Scientist: The target is an ester cyclase from Ktedonobacterales: MLTEANKAVARDFYEAIKAYNEGDELALERVLAPSFVNHRPLAGQTPDIEGLKLPAFHQAFSQIHVTILDQIAEEDKVVDVTAWSLLHTGEFMGVPATGKRISYTEINVLRVVDGMVVERWGLPDEIHILQQLGIVSLQA

The starting design is a 94-residue minibinder: MKKDEKLRKVDARFKIELKTLVVMMAYRKNGKLVIEYFEKKPEDKDATEEQRKLLEEALEIVRKAKEEGKKVVLGAELDENGNPKIIPALIKKH

Where do they meet?

Colleague: The binder's strands cover a largely nonpolar patch of target strands, including Val79, Ile107, Trp121 and Leu123, with Arg40 alongside. They also reach the target's helical Ile127 and the loop around Val136. Every structure and outcome here is predicted, and none is measured.

Scientist: In the first trial, how do p.Lys15Met and p.Gly31Leu change affinity?

Colleague: They lower predicted affinity sharply, so the start remains the reference, our best design so far. Binder Lys15, in strand 1, hydrogen-bonds to the backbone of target Pro41, and loop residue Gly31 grazes target Glu74. The variant has no reliable placement, and neither mutation can be singled out.

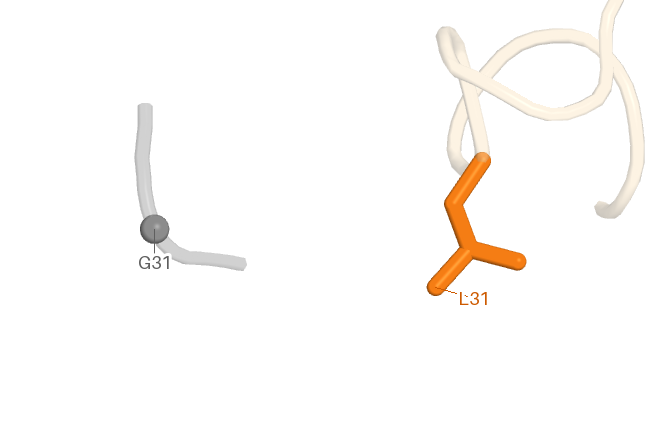
p.Gly31Leu overlaid on the reference pose, with the old residue gray and the new orange; target residues, blue elsewhere, are too distant to draw. Only one of the repeated predictions is pictured each time, with dashes for its possible hydrogen bonds; the text counts only contacts that most of the models share.

Scientist: Does p.Ala89Ile weaken or strengthen the association?

Colleague: It weakens the modelled association. Binder Ala89, in strand 5, sits against target Ile127 and Val136. The variant's position is uncertain, but a branched side chain may be too bulky there.

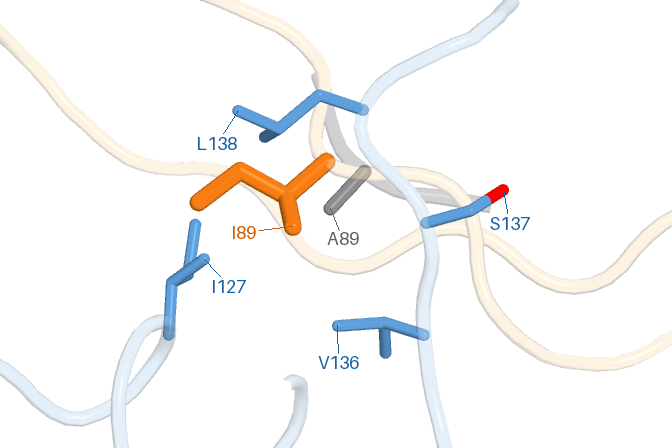
p.Ala89Ile overlaid on the reference pose, with target Ile127, Val136, Ser137 and Leu138.

Scientist: Would p.Ile35Val with p.Leu90Glu leave binding unaffected?

Colleague: No, predicted binding rises, and this becomes the reference. In strand 3, binder residue 35 shifts from target Lys77 and Val109 to Val79 and Ile107. In strand 5, residue 90 keeps its backbone hydrogen bond to target Ser137 but leaves Gln139 and Ala140. Binder Ala26 also gains target Ile107, while binder Leu7 loses its packing. The sheet may settle differently, though either mutation could be responsible.

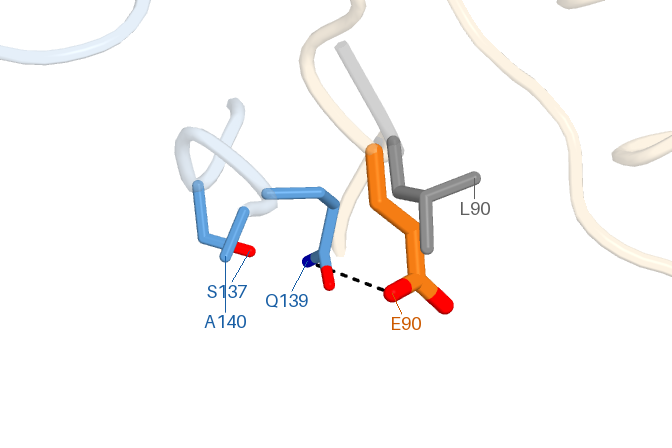
p.Leu90Glu with target Ser137, Gln139 and Ala140.

Scientist: Does p.Ile87Tyr with p.His94Thr enhance binding?

Colleague: No, it reduces predicted binding. Binder Ile87, in strand 5, rests on target Ile127, whereas tyrosine meets Leu138 instead, and binder Ala89 loses its contact with that leucine. The binder's terminal residue 94 makes no lasting contact either way, so the ring is the likelier cause.

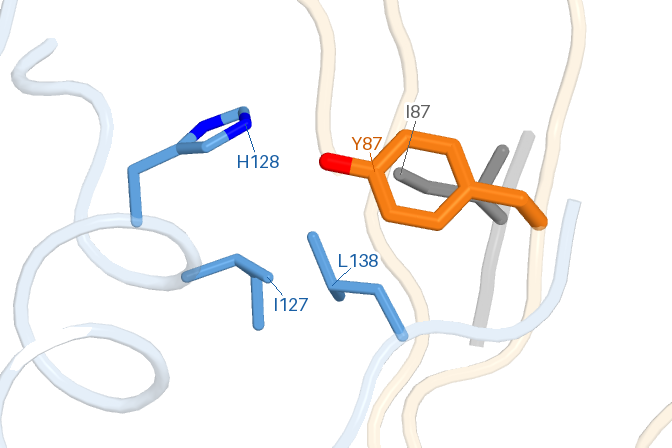
p.Ile87Tyr with target Ile127, His128 and Leu138.

Scientist: Any binding benefit from p.Lys9Arg with p.Leu33Arg?

Colleague: None, the pair is a large predicted liability. Binder Lys9, in strand 1, hydrogen-bonds to target Thr105 and forms a salt bridge with Asp125. Binder Leu33, in strand 3, covers target Ile72, Val79 and Val81. No dependable complex emerges. Burying a charge on that greasy patch could be costly, but that mutation isn't tested alone.

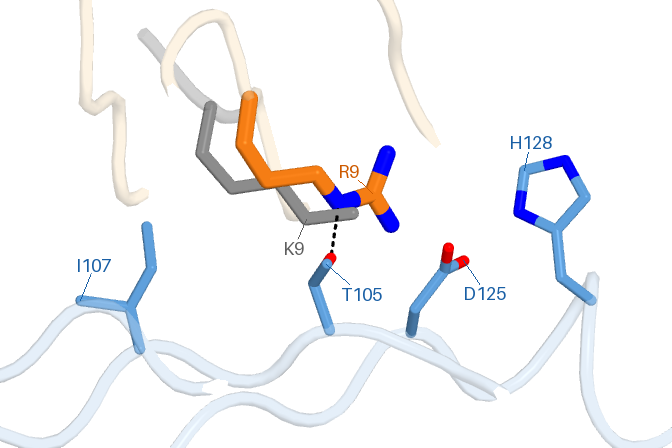
p.Lys9Arg with target Thr105, Ile107, Asp125 and His128.

Scientist: With p.Met24Val and p.Lys92Asn, is binding tightened or loosened?

Colleague: Greatly loosened in the prediction, with no settled placement. Binder Met24, in strand 2, lies against target Ile107, Trp121, Gly122 and Leu123, a surface valine may be too short to fill. Binder Lys92, in the closing loop, runs along target Ile135 to Ser137, so its replacement may contribute too.

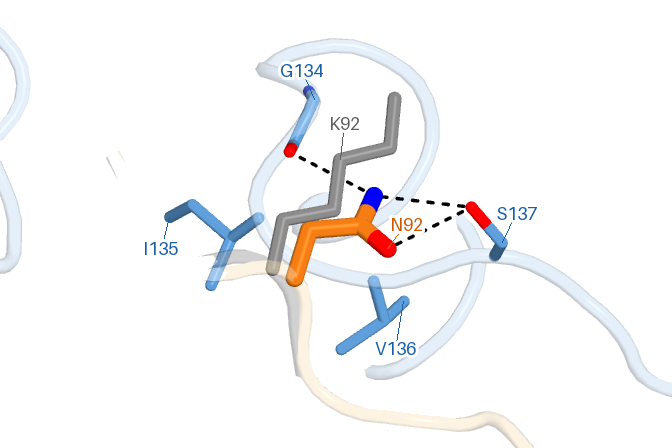
p.Lys92Asn with target Gly134, Ile135, Val136 and Ser137.

Scientist: How do p.Arg8Lys and p.Met24Asn change affinity?

Colleague: They are expected to lower it steeply. Binder Arg8 is a loop residue with no regular target partner, so suspicion falls on position 24, where short, polar asparagine would poorly replace methionine against target Ile107 and Trp121. The variant's own contacts are too uncertain to confirm that.

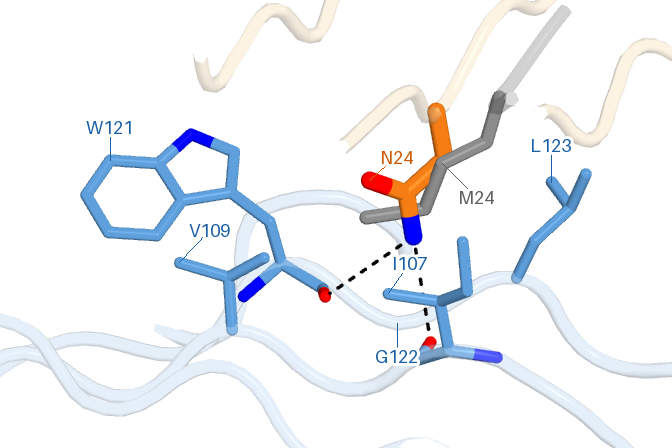
p.Met24Asn with target Ile107, Val109, Trp121 and Leu123.

Scientist: Does p.Lys9Glu with p.Lys92Pro weaken or strengthen the association?

Colleague: It weakens the computed association severely, leaving no trustworthy arrangement. Glutamate would put a negative charge by target Asp125, the partner of binder Lys9. Proline restricts the backbone and lacks an amide hydrogen, which might disrupt binder residue 92's backbone bond to target Ile135. Either could matter.

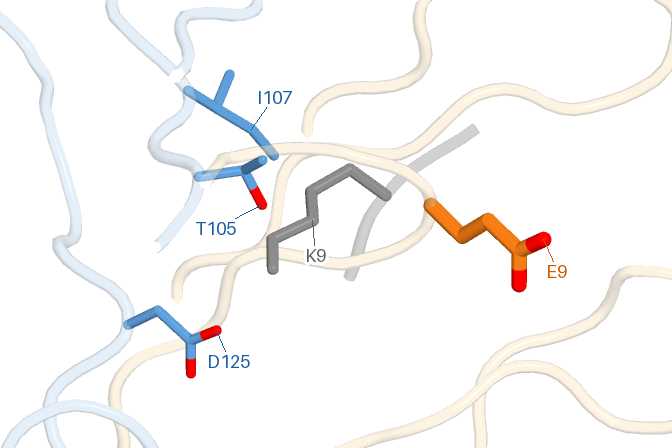
p.Lys9Glu overlaid on the reference pose, with target Thr105, Ile107 and Asp125.

Scientist: Would p.Ile87Phe leave binding unaffected?

Colleague: No, predicted binding drops a long way, and the binder cannot be placed with confidence. Together with the tyrosine trial, this suggests that isoleucine fits against target Ile127 better than a ring does. The contacts don't explain why phenylalanine fares worse than tyrosine.

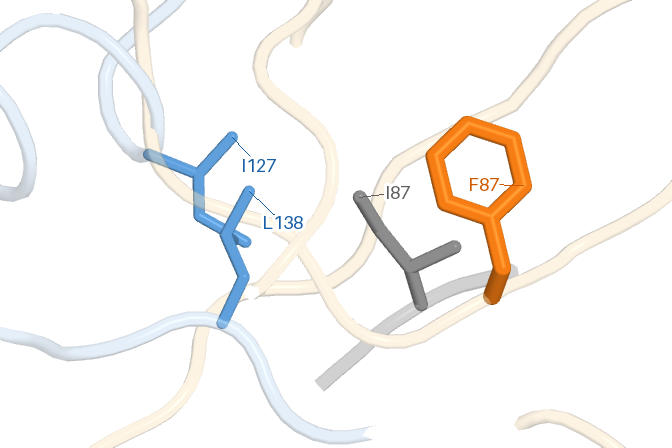
p.Ile87Phe overlaid on the reference pose, with target Ile127 and Leu138.

Scientist: Does p.Asp11Phe enhance binding?

Colleague: Yes, it enhances predicted binding and becomes the reference. Binder Asp11, in strand 1, touches target Leu123 but sits near the like-charged Asp125. Phenylalanine spreads over target Thr105, Glu106, Ile107, Leu123, Pro124 and Asp125, although binder Lys9 gives up its contact with that isoleucine. Relief of repulsion and broader packing probably both help.

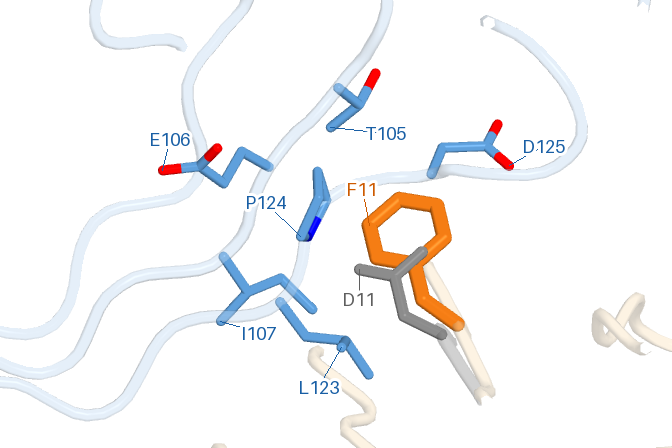
p.Asp11Phe with target Thr105 to Ile107 and Leu123 to Asp125.

Scientist: Any binding benefit from p.Leu18Thr with p.Ile91Val?

Colleague: Yes, a predicted benefit, and both join the reference. Binder loop residue 18 has no persistent target contact before or after, and residue 91, in strand 5, only brushes target Ile135 and Val136 in either form. The contacts leave this gain unexplained.

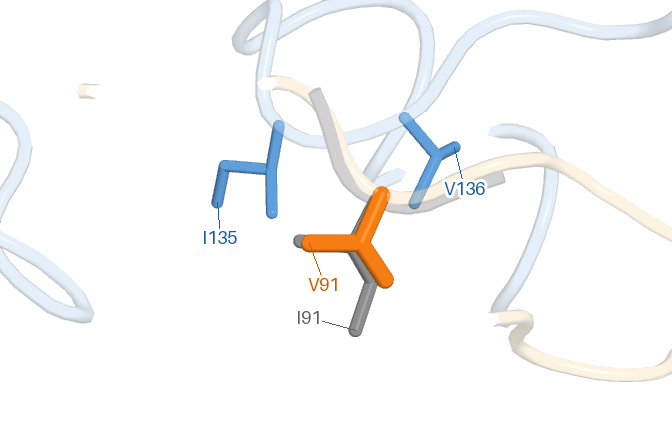
p.Ile91Val with target Ile135 and Val136.

Scientist: With p.Leu33Tyr and p.Tyr37Glu, is binding tightened or loosened?

Colleague: Loosened, going by the prediction. Binder Leu33 nestles among target Asp70, Gln71, Ile72, Val79 and Val81, and tyrosine retains only Ile72. Further along strand 3, binder residue 37 trades a hydrogen bond and packing with target Arg40 for a salt bridge. The lost packing plausibly outweighs that new pairing.

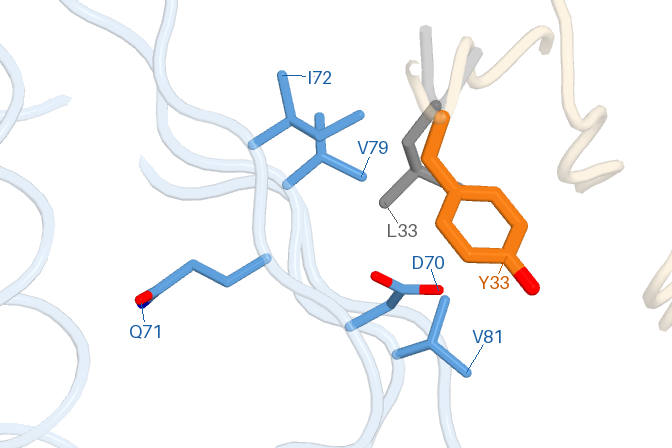
p.Leu33Tyr with target Asp70 to Ile72, Val79 and Val81.

Scientist: How does p.Met24Glu change affinity?

Colleague: It lowers predicted affinity. Glutamate keeps target Ile107 and Leu123 and forms a salt bridge with Arg40, but loses Trp121 and Gly122. Binder Tyr37 also loses its hydrogen bond to that arginine. As with valine and asparagine, the missing feature seems to be a long nonpolar side chain.

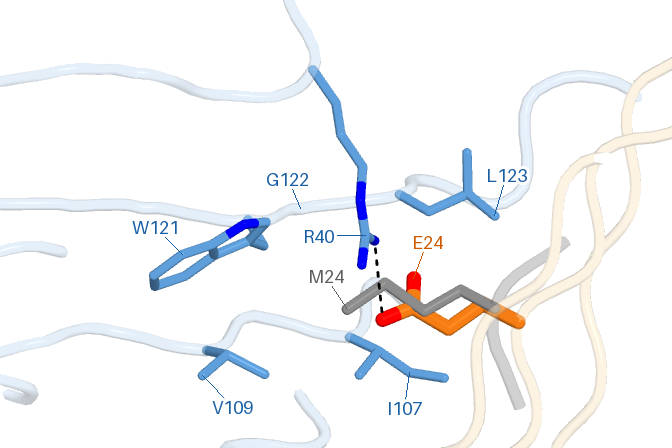
p.Met24Glu with target Arg40, Ile107, Trp121, Gly122 and Leu123.

Scientist: Does p.Tyr37Ile with p.Asn81Asp weaken or strengthen the association?

Colleague: It does neither appreciably in the prediction, so the reference stands. Binder residue 37 leaves target Arg40 and leans on Trp121, perhaps an even exchange. Binder loop residue 81 has no consistent target contact in either form.

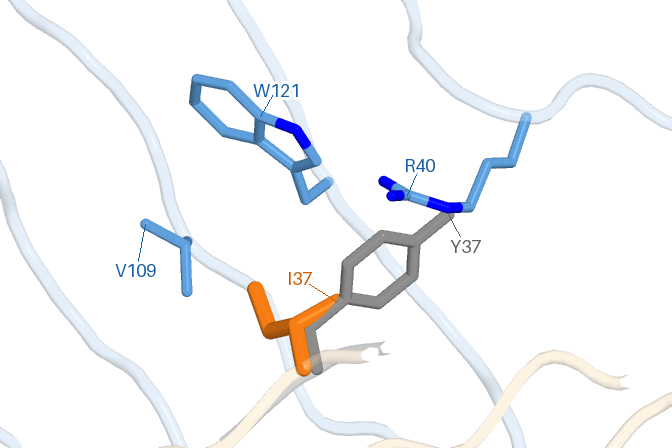
p.Tyr37Ile with target Arg40, Val109 and Trp121.

Scientist: Would p.Leu74Arg leave binding unaffected?

Colleague: No, binding is expected to fall heavily, and no convincing complex forms. Binder Leu74, in strand 4, only skims target Ile127, so direct contact explains little. A charged side chain might disturb the binder's own packing.

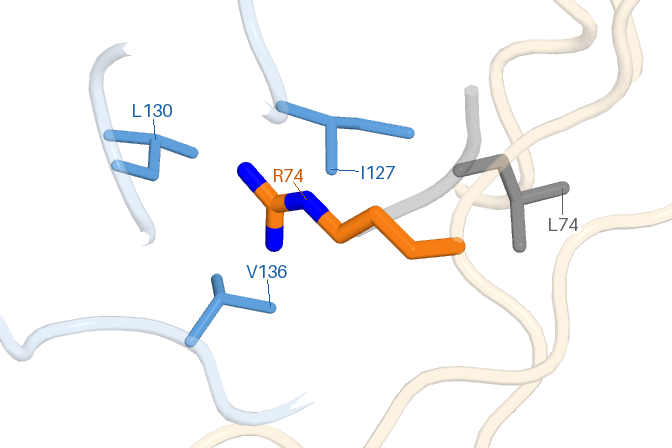
p.Leu74Arg with target Ile127, Leu130 and Val136.

Scientist: Does p.Arg28Gln with p.Ala89Lys enhance binding?

Colleague: No, it greatly reduces modelled binding and leaves the placement unresolved. Glutamine cannot keep the salt bridge from binder Arg28, in strand 2, to target Asp70. Lysine brings length and charge where binder Ala89 meets target Ile127 and Val136. Crowding would fit the earlier isoleucine result, but this trial doesn't separate the mutations.

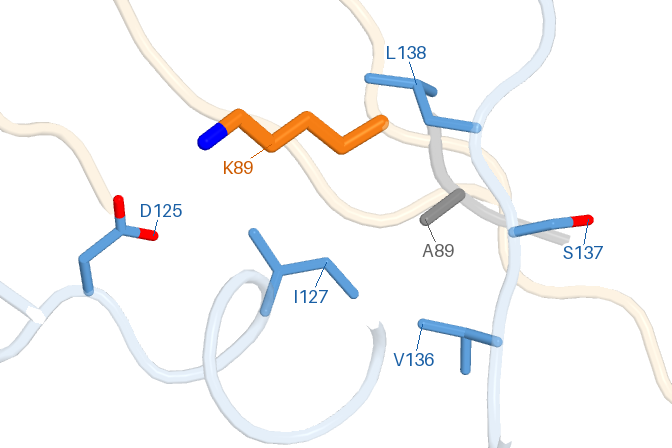
p.Ala89Lys with target Asp125, Ile127 and Val136 to Leu138.

Scientist: Any binding benefit from p.Glu90Gly with p.Lys92Val?

Colleague: None, the computed loss is large. Binder residues 90 and 92 lose their backbone hydrogen bonds to target Ser137 and Ile135 and make only glancing contact, while binder Val91 takes over the bond to that serine. The pairing seems to slip, perhaps through glycine's flexibility or the loss of lysine's packing.

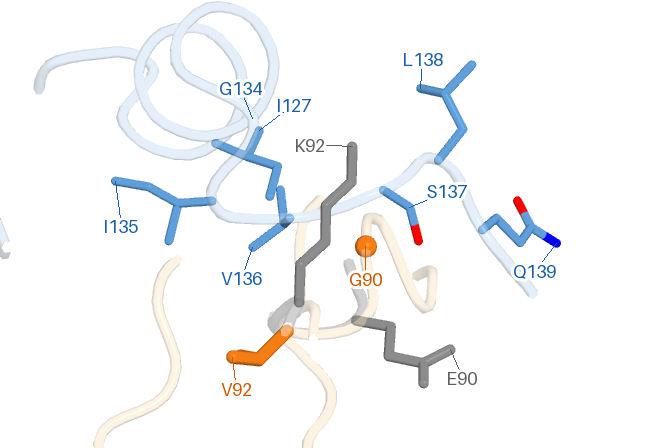
p.Glu90Gly and p.Lys92Val with target Ile127 and Gly134 to Gln139.

Scientist: With p.Gly75Arg and p.Glu90Met, is binding tightened or loosened?

Colleague: Much loosened, as modelled. Binder Gly75, in strand 4, hardly reaches target Ile127, while arginine presses on it and Leu138. Methionine keeps the backbone bond to target Ser137 and adds Gln139. Elsewhere, binder Phe11, Met24 and Lys32 lose target Pro124, Gly122 and Ile72 respectively, so arginine's bulk may be shifting the sheet.

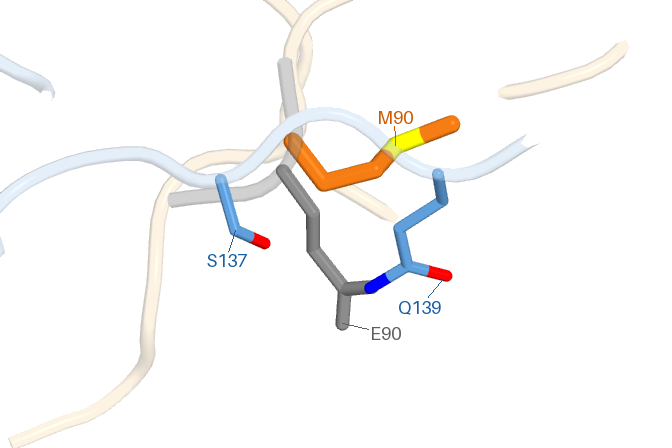
p.Glu90Met with target Ser137 and Gln139.

Scientist: How do p.Phe11Val and p.Glu90Trp change affinity?

Colleague: They leave predicted affinity about unchanged, and neither is kept. Valine holds target Ile107 and Leu123 to Asp125 but loses Thr105 and Glu106. Tryptophan preserves the backbone bond to target Ser137 and adds Gln139 and Ala140, while binder Lys9 regains target Ile107 and Asp125. Gains and losses may cancel.

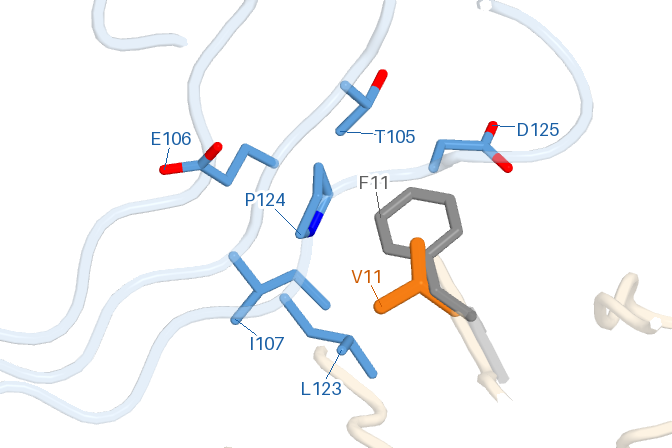
p.Phe11Val with target Thr105 to Ile107 and Leu123 to Asp125.

Scientist: Which design ranks highest overall?

Colleague: The one carrying p.Asp11Phe, p.Leu18Thr, p.Ile35Val, p.Leu90Glu and p.Ile91Val. It ranks far above the start, with a confidently predicted interface: MKKDEKLRKVFARFKIETKTLVVMMAYRKNGKLVVEYFEKKPEDKDATEEQRKLLEEALEIVRKAKEEGKKVVLGAELDENGNPKIIPAEVKKH

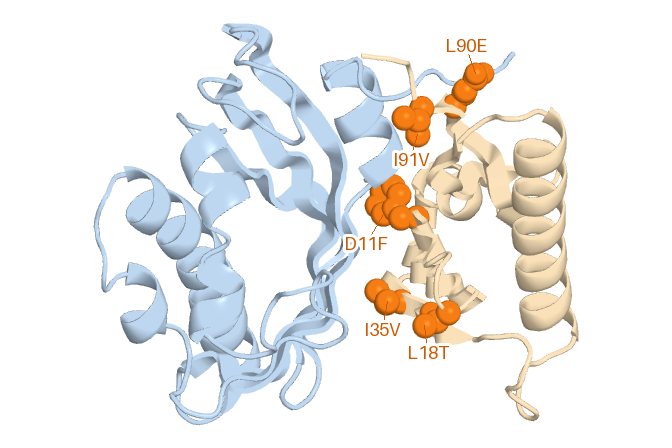
The final complex, with the target pale blue, the binder pale orange and side chains that differ from the start as orange spheres.

Scientist: What does this target want from a binder?

Colleague: The predictions favor nonpolar coverage of the target's strands. That means binder Met24 against target Ile107, Trp121 and Leu123, with a hydrophobic residue at binder position 11, where phenylalanine has the clearest support. Binder Leu33 and Val35 extend the coverage around target Val79.

Against target Ile127, they favor isoleucine at binder position 87, alanine at 89 and probably glycine at 75. Binder residues 90 and 92 pair through their backbones with target Ser137 and Ile135, and that pairing seems to matter more than the side chain at 90. Around the edge, binder Arg13, Arg28, Lys32 and Glu39 form salt bridges with target Glu126, Asp70, Glu74 and Arg40 respectively. Binder position 37 appears to accept tyrosine or isoleucine.

On the binder, the predictions disfavor glutamate at 24, rings at 87, bulk at 89 and arginine at 74. An acid near target Asp125 also looks unfavorable. With less certainty, because the mutations come in pairs, they discourage shortening Met24, replacing Leu33 or Lys92, and putting glycine at 90.